Designing a minibinder against a DUF4258 protein

The surface this binder covers, on a DUF4258 domain-containing protein from Actinomycetota, spans a helix, several strands and their neighboring loops. It is rich in arginines, with aromatic rings among them.

Target sequence: MWETADPDGREVILEQAGWLHIIRRHPYIGVAPEDVVAVIARPDERIPGRDADEEWYYRRGLGPSVWIRVVVHYEHGRGLIVTAFPRRSLP

The 75-residue starting minibinder: MRARERFERLSPSEQRYFLSEFRSFERLARENRTPEAAALFARYQARVREFLENGEGTIEDVFDAAEDFMDAVAY

Folding the sequences together gives this model.
């Protein structure tokens, strides 16, 4: 399990199962789990996700594409990393 | 054939990313059988065919369709 704090000081975790999910779906991601949590701690962009409890964190230049998106779901002020994958552009 | 020429004109990084996507997406589509994912995968395949086989559209059209499919199945 890996953990960090987001820019607002909320705890965010990546579970072992979450990491296995990421690499299974996105074997080309080209980063370590430590890199994924580091995006949360120091993002280049943070954007609202699919709903009020979800946020998208971006870092430029990490992984095989222009951006990496890390998706976090928050519950009770704590975040769980749901997935991460490469993107060519911001929304 | 024209498909080979159009692919070879892409930058090396575009070639690698395209091949990585193409291989991964087939598996993701099999594993995510919702009507939305199926429609977006079909649209992606159509854009690939248009670009490579028909000499139509742009690589950006292919990548845009790929990113729409990715949004449906990445989670």
């Amino acid at each position: 399990m890996w953990e960090t704090a987001d820019p607002d000081g909320r705890e965010v975790i990546l579970e072992q199962a979450g990491w296995l999910h990421i690499i299974r779906r996105h074997p080309y991601i080209g980063v370590a789990p430590e890199d994924v949590v580091a995006v949360i701690a120091r993002p280049d962009e943070r954007i609202p996700g699919r709903d009020a409890d979800e946020e998208w964190y971006y870092r430029r230049g990490l992984g095989p594409s222009v951006w990496i998106r890390v998706v976090v779901h928050y519950e009770h002020g704590r975040g769980l990393i749901v997935t991460a994958f490469p993107r060519r552009s911001l929304p | 054939m024209r498909a080979r020429e159009r692919f070879e004109r892409l930058s090396p990084s575009e070639q690698r990313y395209f091949l990585s996507e193409f291989r991964s997406f087939e598996r993701l589509a099999r594993e995510n059988r919702t009507p939305e994912a199926a429609a977006l995968f079909a649209r992606y395949q159509a854009r690939v065919r248009e670009f490579l086989e028909n000499g139509e559209g742009t690589i950006e059209d292919v990548f845009d369709a790929a990113e729409d499919f990715m949004d449906a199945v990445a989670y």

All structures and outcomes here were predicted by a structural model, and none has been verified by measurement.

At the start, the binder's second helix lay along target Arg24, Arg25 and Tyr28, its fourth helix faced target Arg87 and Arg88, and its tail reached the strands. Each round mutated the current lead, the best binder so far, and mutations were kept only if they improved on it.

Round 1 changed Phe63 to Leu and Val73 to Leu, and the design ranked worse. Phe63 had rested against target Arg88, while the backbone of Val73 hydrogen-bonded to target Arg25. The variant could not be placed reliably, so its contacts offer no explanation.

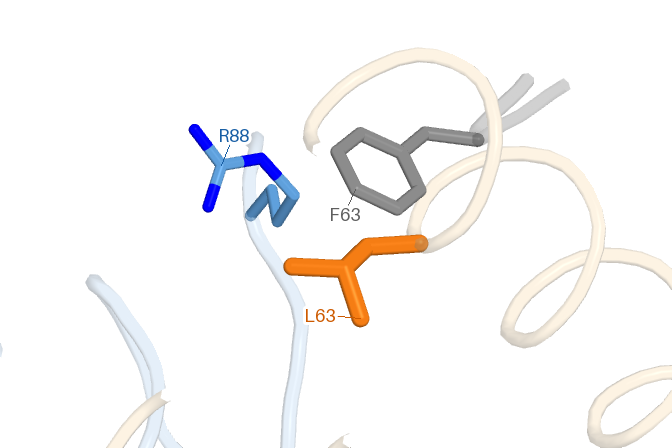
Phe63 to Leu near target Arg88, with the old side chain gray, the new one orange and target residues blue. Only one of the repeated predictions is pictured each time, with dashes for its possible hydrogen bonds; the text goes by what most predictions agree on, which may be fewer bonds.

Round 2 combined Leu28 to Ile, Glu67 to Arg, Asp71 to Ser and Ala74 to Leu, and came out far behind in the prediction. Both acids had formed salt bridges with target Arg87, and Asp71 also with target Arg69. No dependable pose emerged, perhaps because a positive charge now faced those arginines.

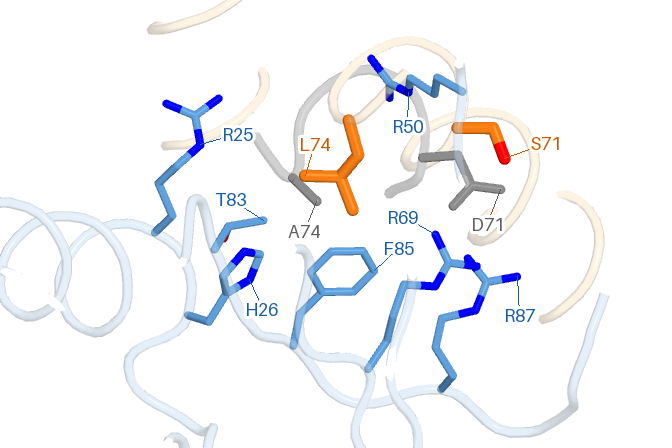
Ala74 to Leu and Asp71 to Ser, laid onto the earlier pose, near target Arg69, Phe85 and Arg87.

In round 3, Glu31 to Leu and Glu67 to Asp left the ranking about the same. Leu31 gave up a salt bridge to target Arg24. The shorter Asp67 lost its bridge to target Arg87 but hydrogen-bonded to target Ser89, possibly in compensation.

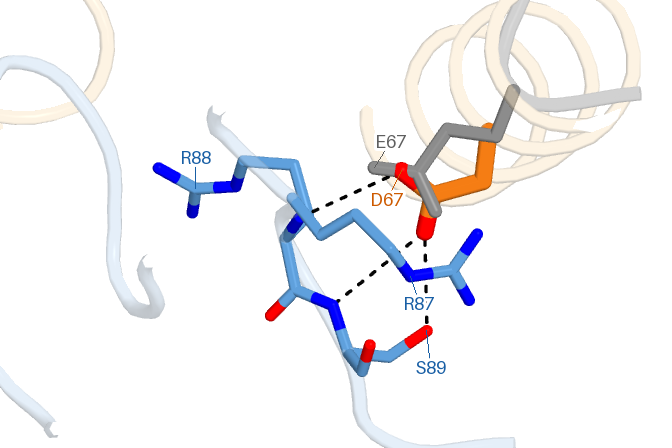
Glu67 to Asp beside target Arg87, Arg88 and Ser89.

Round 4, Ala74 to Val with Tyr75 to Arg, was predicted to weaken binding. Ala74 had touched target Phe85, and Tyr75 had lain against target Arg50 and Val71 while hydrogen-bonding to Glu54 and Trp56. The new pose was uncertain, but arginine probably substitutes poorly for that ring.

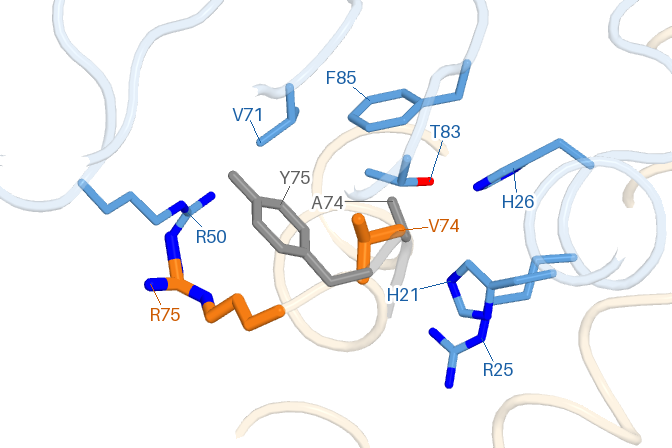
Tyr75 to Arg and Ala74 to Val near target Arg50, Val71 and Phe85.

Round 5 tried Phe63 to Met and Glu67 to Gly, and finished roughly level. The binder shifted, bringing Met63 against target Pro64, Ser65 and Pro86. Glycine cannot form a salt bridge, but binder Asp64 and Asp61 paired with target Arg87 and Arg88, apparently standing in.

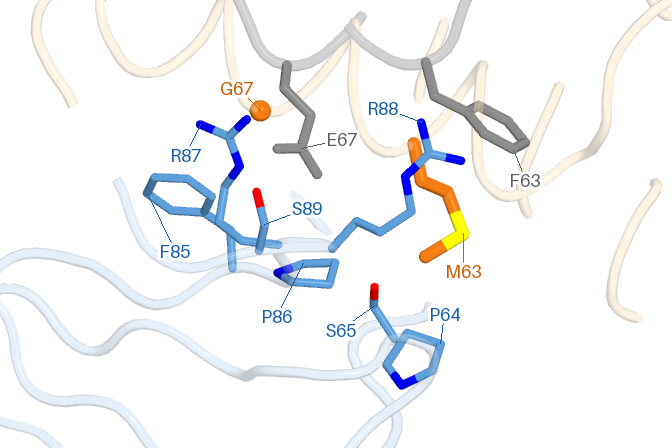
Glu67 to Gly and Phe63 to Met near target Pro64, Pro86 and Arg87.

Leu28 to Phe and Phe63 to Gln, in round 6, made little difference by the score. Phe28 kept contact with target Arg25 and reached His26. Gln63 still leaned on target Arg88, suggesting that this contact did not require a ring.

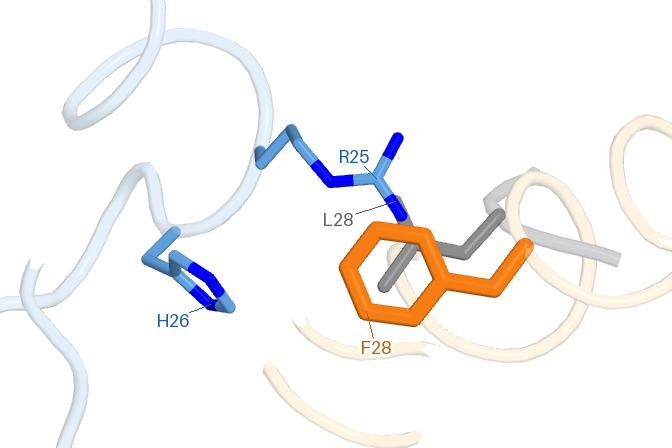
Leu28 to Phe beside target Arg25 and His26.

Round 7 made Tyr17 to Met, Phe63 to Glu, Met70 to Ser and Tyr75 to Gly, and was inferior by the score. Tyr17 had touched target Ser65, Pro86 and Arg88, and Met70 had covered target Phe85. The pose was unresolved; stripping side-chain bulk from positions 70 and 75 plausibly cost packing.

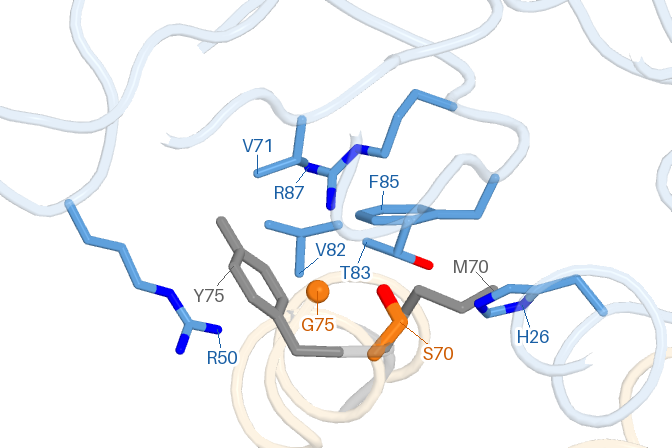
Tyr75 to Gly and Met70 to Ser, laid onto the earlier pose, near target Arg50, Val71 and Phe85.

With Asn32 to Ser and Asp71 to Phe, round 8 was less likely to bind, by the model. Asn32 had only grazed target Arg25, so losing Asp71's salt bridges seems the likelier cause, though there was no trustworthy pose to inspect.

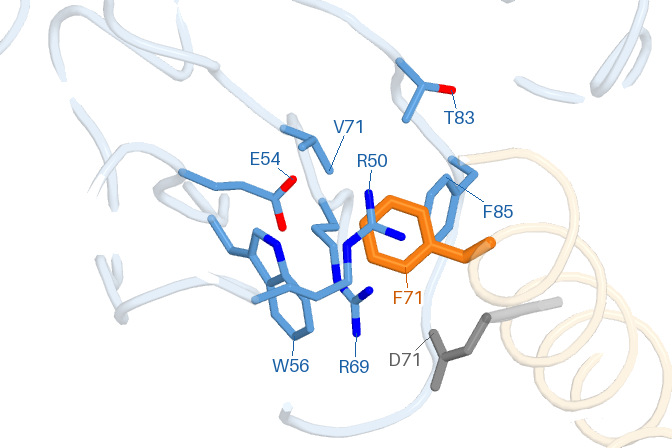
Asp71 to Phe near target Trp56, Arg69 and Phe85.

Round 9 changed Ser24 to Ala and Met70 to Leu, and ranked far better, becoming the current lead. Serine had touched target Tyr28, whereas Ala24 met both Pro27 and Tyr28. A small, nonpolar, helix-favoring residue plausibly suits those rings. Leu70 traded methionine's contact with target Phe85 for light touches nearby, and binder Tyr17 reached target Tyr28. Neither mutation was tested alone.

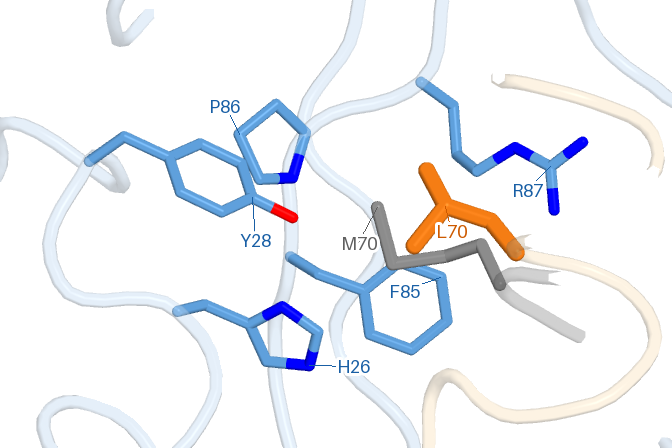
Met70 to Leu among target His26, Tyr28 and Phe85.

In round 10, Leu28 to Arg and Glu67 to Asp ranked far worse than the new lead. No pose was convincing. Asp67 had been tolerated earlier, so suspicion falls on Arg28, a positive charge where leucine had lain against target Arg25.

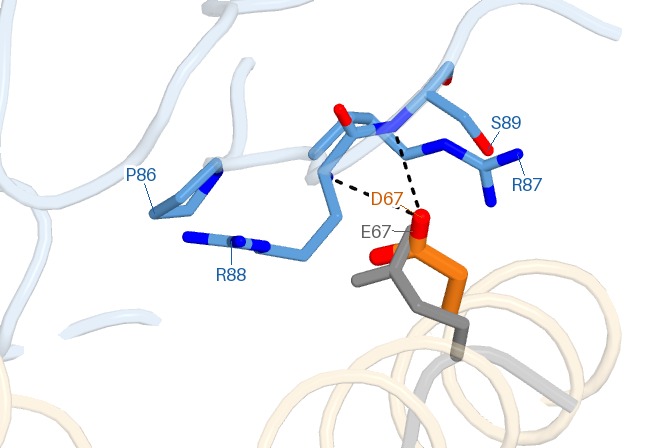
Glu67 to Asp near target Arg87, Arg88 and Ser89.

Round 11 paired Tyr17 to Val with Ala24 to Ser, and fell far behind in the prediction. Val17 retained tyrosine's contacts with target Tyr28 and Pro64, but Ser24 lost its hold on target Pro27 and Tyr28. That hints at alanine's value, although the smaller valine may also have mattered.

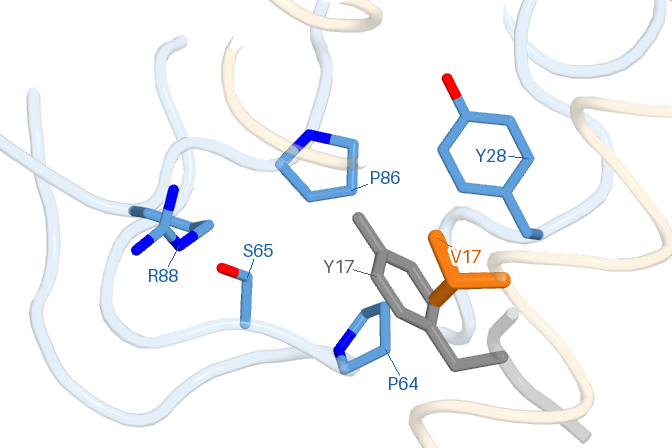
Tyr17 to Val near target Tyr28 and Pro64.

Tyr17 to Arg and Ala74 to Gly, in round 12, were predicted to weaken binding greatly. The binder had no reliable placement. Arginine may fit poorly against target Tyr28 and Pro64, and glycine removed the methyl group beside target Phe85.

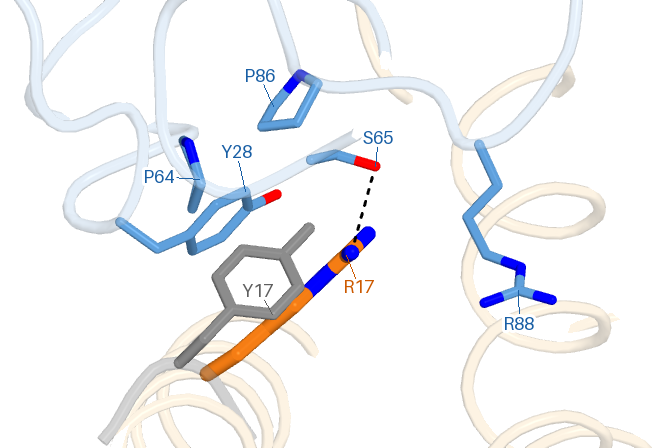
Tyr17 to Arg near target Tyr28, Pro64 and Arg88.

Round 13 brought Met1 to Ser, Tyr17 to Phe, Glu67 to Asp and Ala74 to Pro, and was superior by the score, so all four were kept. Position 1 made no lasting contact, and Phe17 preserved tyrosine's packing. Asp67 held the salt bridge to target Arg87 and added a hydrogen bond to the backbone of target Ser89. Position 74 switched its backbone hydrogen bond from target His26 to Arg25. Proline may have steadied the tail, but the credit cannot be divided.

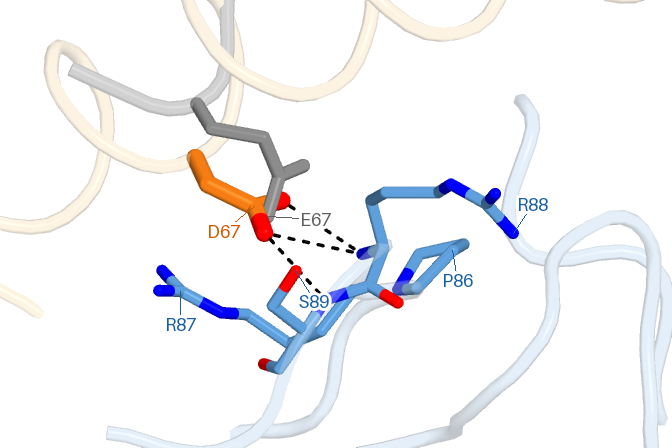
Glu67 to Asp alongside target Arg87, Arg88 and Ser89.

Round 14, Asp64 to Leu and Asp67 to Lys, was far less likely to bind, by the model. The binder adopted a different pose, with Leu64 making no steady contact and Lys67 merely brushing target Arg24. Removing acids and adding a positive charge probably spoiled the match with target Arg87 and Arg88.

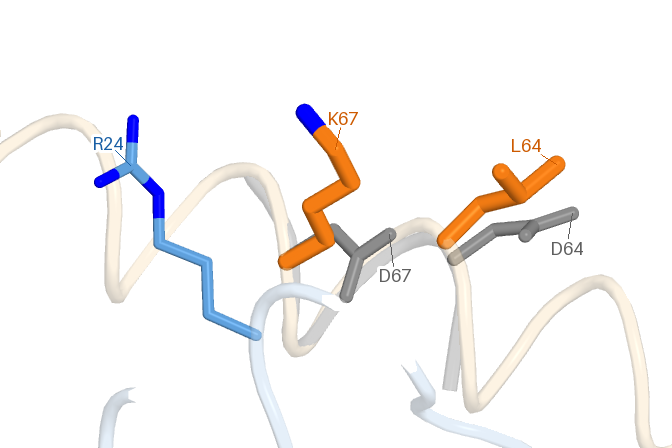
Asp67 to Lys and Asp64 to Leu with target Arg24, the old binder laid onto the new pose.

Round 15 changed Gln45 to Leu and Phe63 to Glu, came out ahead in the prediction and became the current lead. Glu63 stayed against target Arg88 and added a salt bridge that phenylalanine could not make. This is an appealing explanation, though Leu45, with no steady target contact, might have helped the binder's own fold.

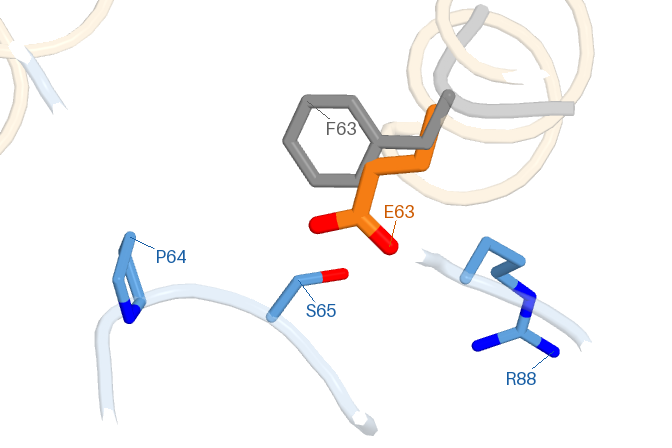
Phe63 to Glu near target Pro64, Ser65 and Arg88.

Round 16 combined Glu21 to Met, Ala24 to Gln, Leu28 to Asp and Val73 to Trp, and ranked far worse. Glu21 and Ala24 had both met target Tyr28, while Leu28 and, lightly, Val73 touched target Arg25. Larger side chains may have crowded these sites, but the pose was too uncertain to tell.

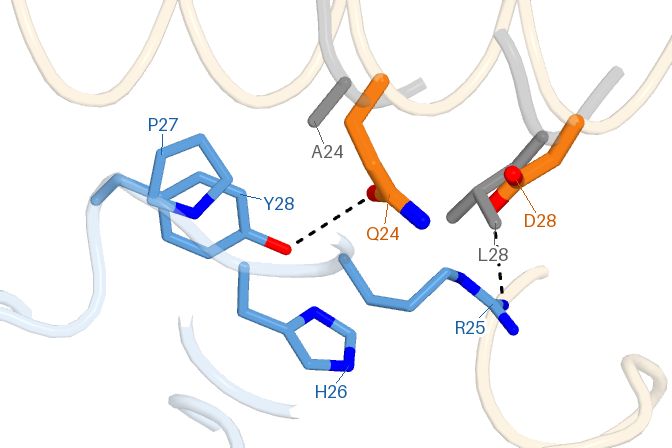
Ala24 to Gln and Leu28 to Asp near target Arg25, Pro27 and Tyr28.

In round 17, Arg27 to Phe, Leu70 to Pro, Val73 to Leu and Pro74 to Val proved far inferior by the score. Arg27 had hydrogen-bonded to the backbone of target Arg24, and Leu70 had nestled against target His26 and Phe85. No clear pose formed; proline at 70 may have disrupted the fourth helix.

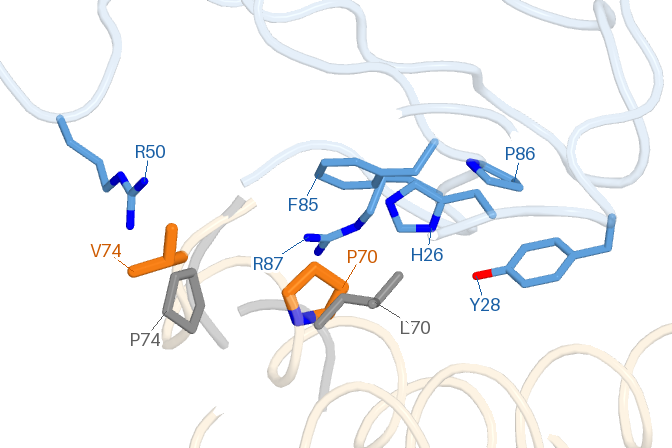
Leu70 to Pro and Pro74 to Val near target His26, Arg50 and Phe85.

Round 18 tried Leu28 to Arg with Ala46 to Glu, and landed far behind in the prediction. Position 46 stayed clear of the target. Arg28 sat close to target Arg25, and binder Pro74 lost its hydrogen bond to that residue. As in round 10, charge repulsion is a likely cause.

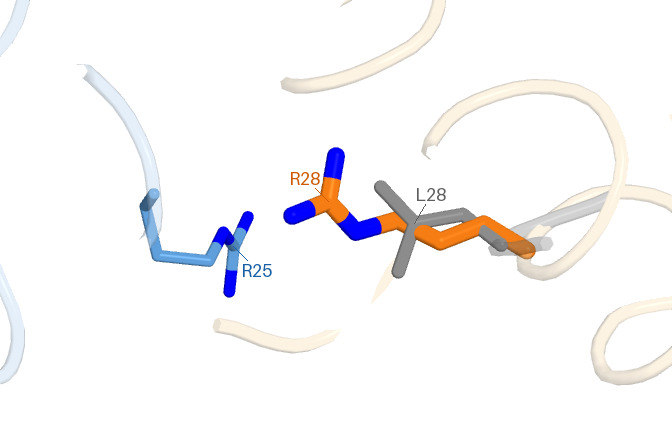
Leu28 to Arg beside target Arg25, the old binder laid onto the new pose.

Glu31 to Gln and Asp67 to Asn, in round 19, were predicted to weaken binding sharply. These amides keep roughly the acids' shapes without their charge. The salt bridges to target Arg24 and Arg87 disappeared, as did position 67's hydrogen bonds. Rounds 3 and 5 had tolerated losing those bridges, perhaps because other contacts compensated better there.

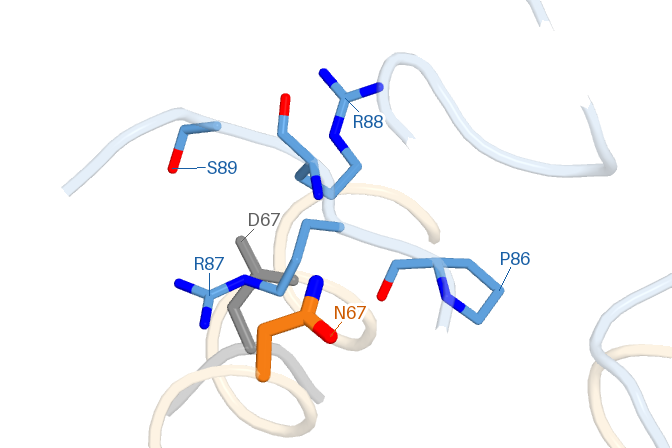
Asp67 to Asn near target Arg87, Arg88 and Ser89.

The best design overall came from round 15 and ranked far better than the start. It carried Met1 to Ser, Tyr17 to Phe, Ser24 to Ala, Gln45 to Leu, Phe63 to Glu, Glu67 to Asp, Met70 to Leu and Ala74 to Pro, and its interface was predicted with confidence.

Final sequence: SRARERFERLSPSEQRFFLSEFRAFERLARENRTPEAAALFARYLARVREFLENGEGTIEDVEDAADDFLDAVPY

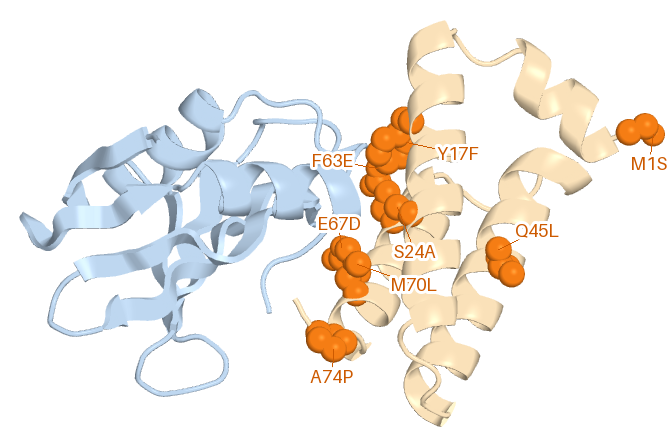
The final complex, target pale blue and binder pale orange, with side chains that differ from the start as orange spheres.

The predictions favor a binder that meets this target's arginines with acids: Glu63 and Asp64 for target Arg88, Asp67 and Asp71 for target Arg87 and Arg69, and Glu31 for target Arg24. They also favor a ring at binder position 17 and a small alanine at 24 around target Tyr28, an uncharged, hydrophobic residue at 28, leucine at 70 against target Phe85, and a tail ending in Pro74 and Tyr75, with the tyrosine on the strands.

They argue against positive charge at binder positions 28 and 67, proline within the fourth helix, and replacing Asp71 or Tyr75. Because every round changed several residues, each of these preferences remains an inference.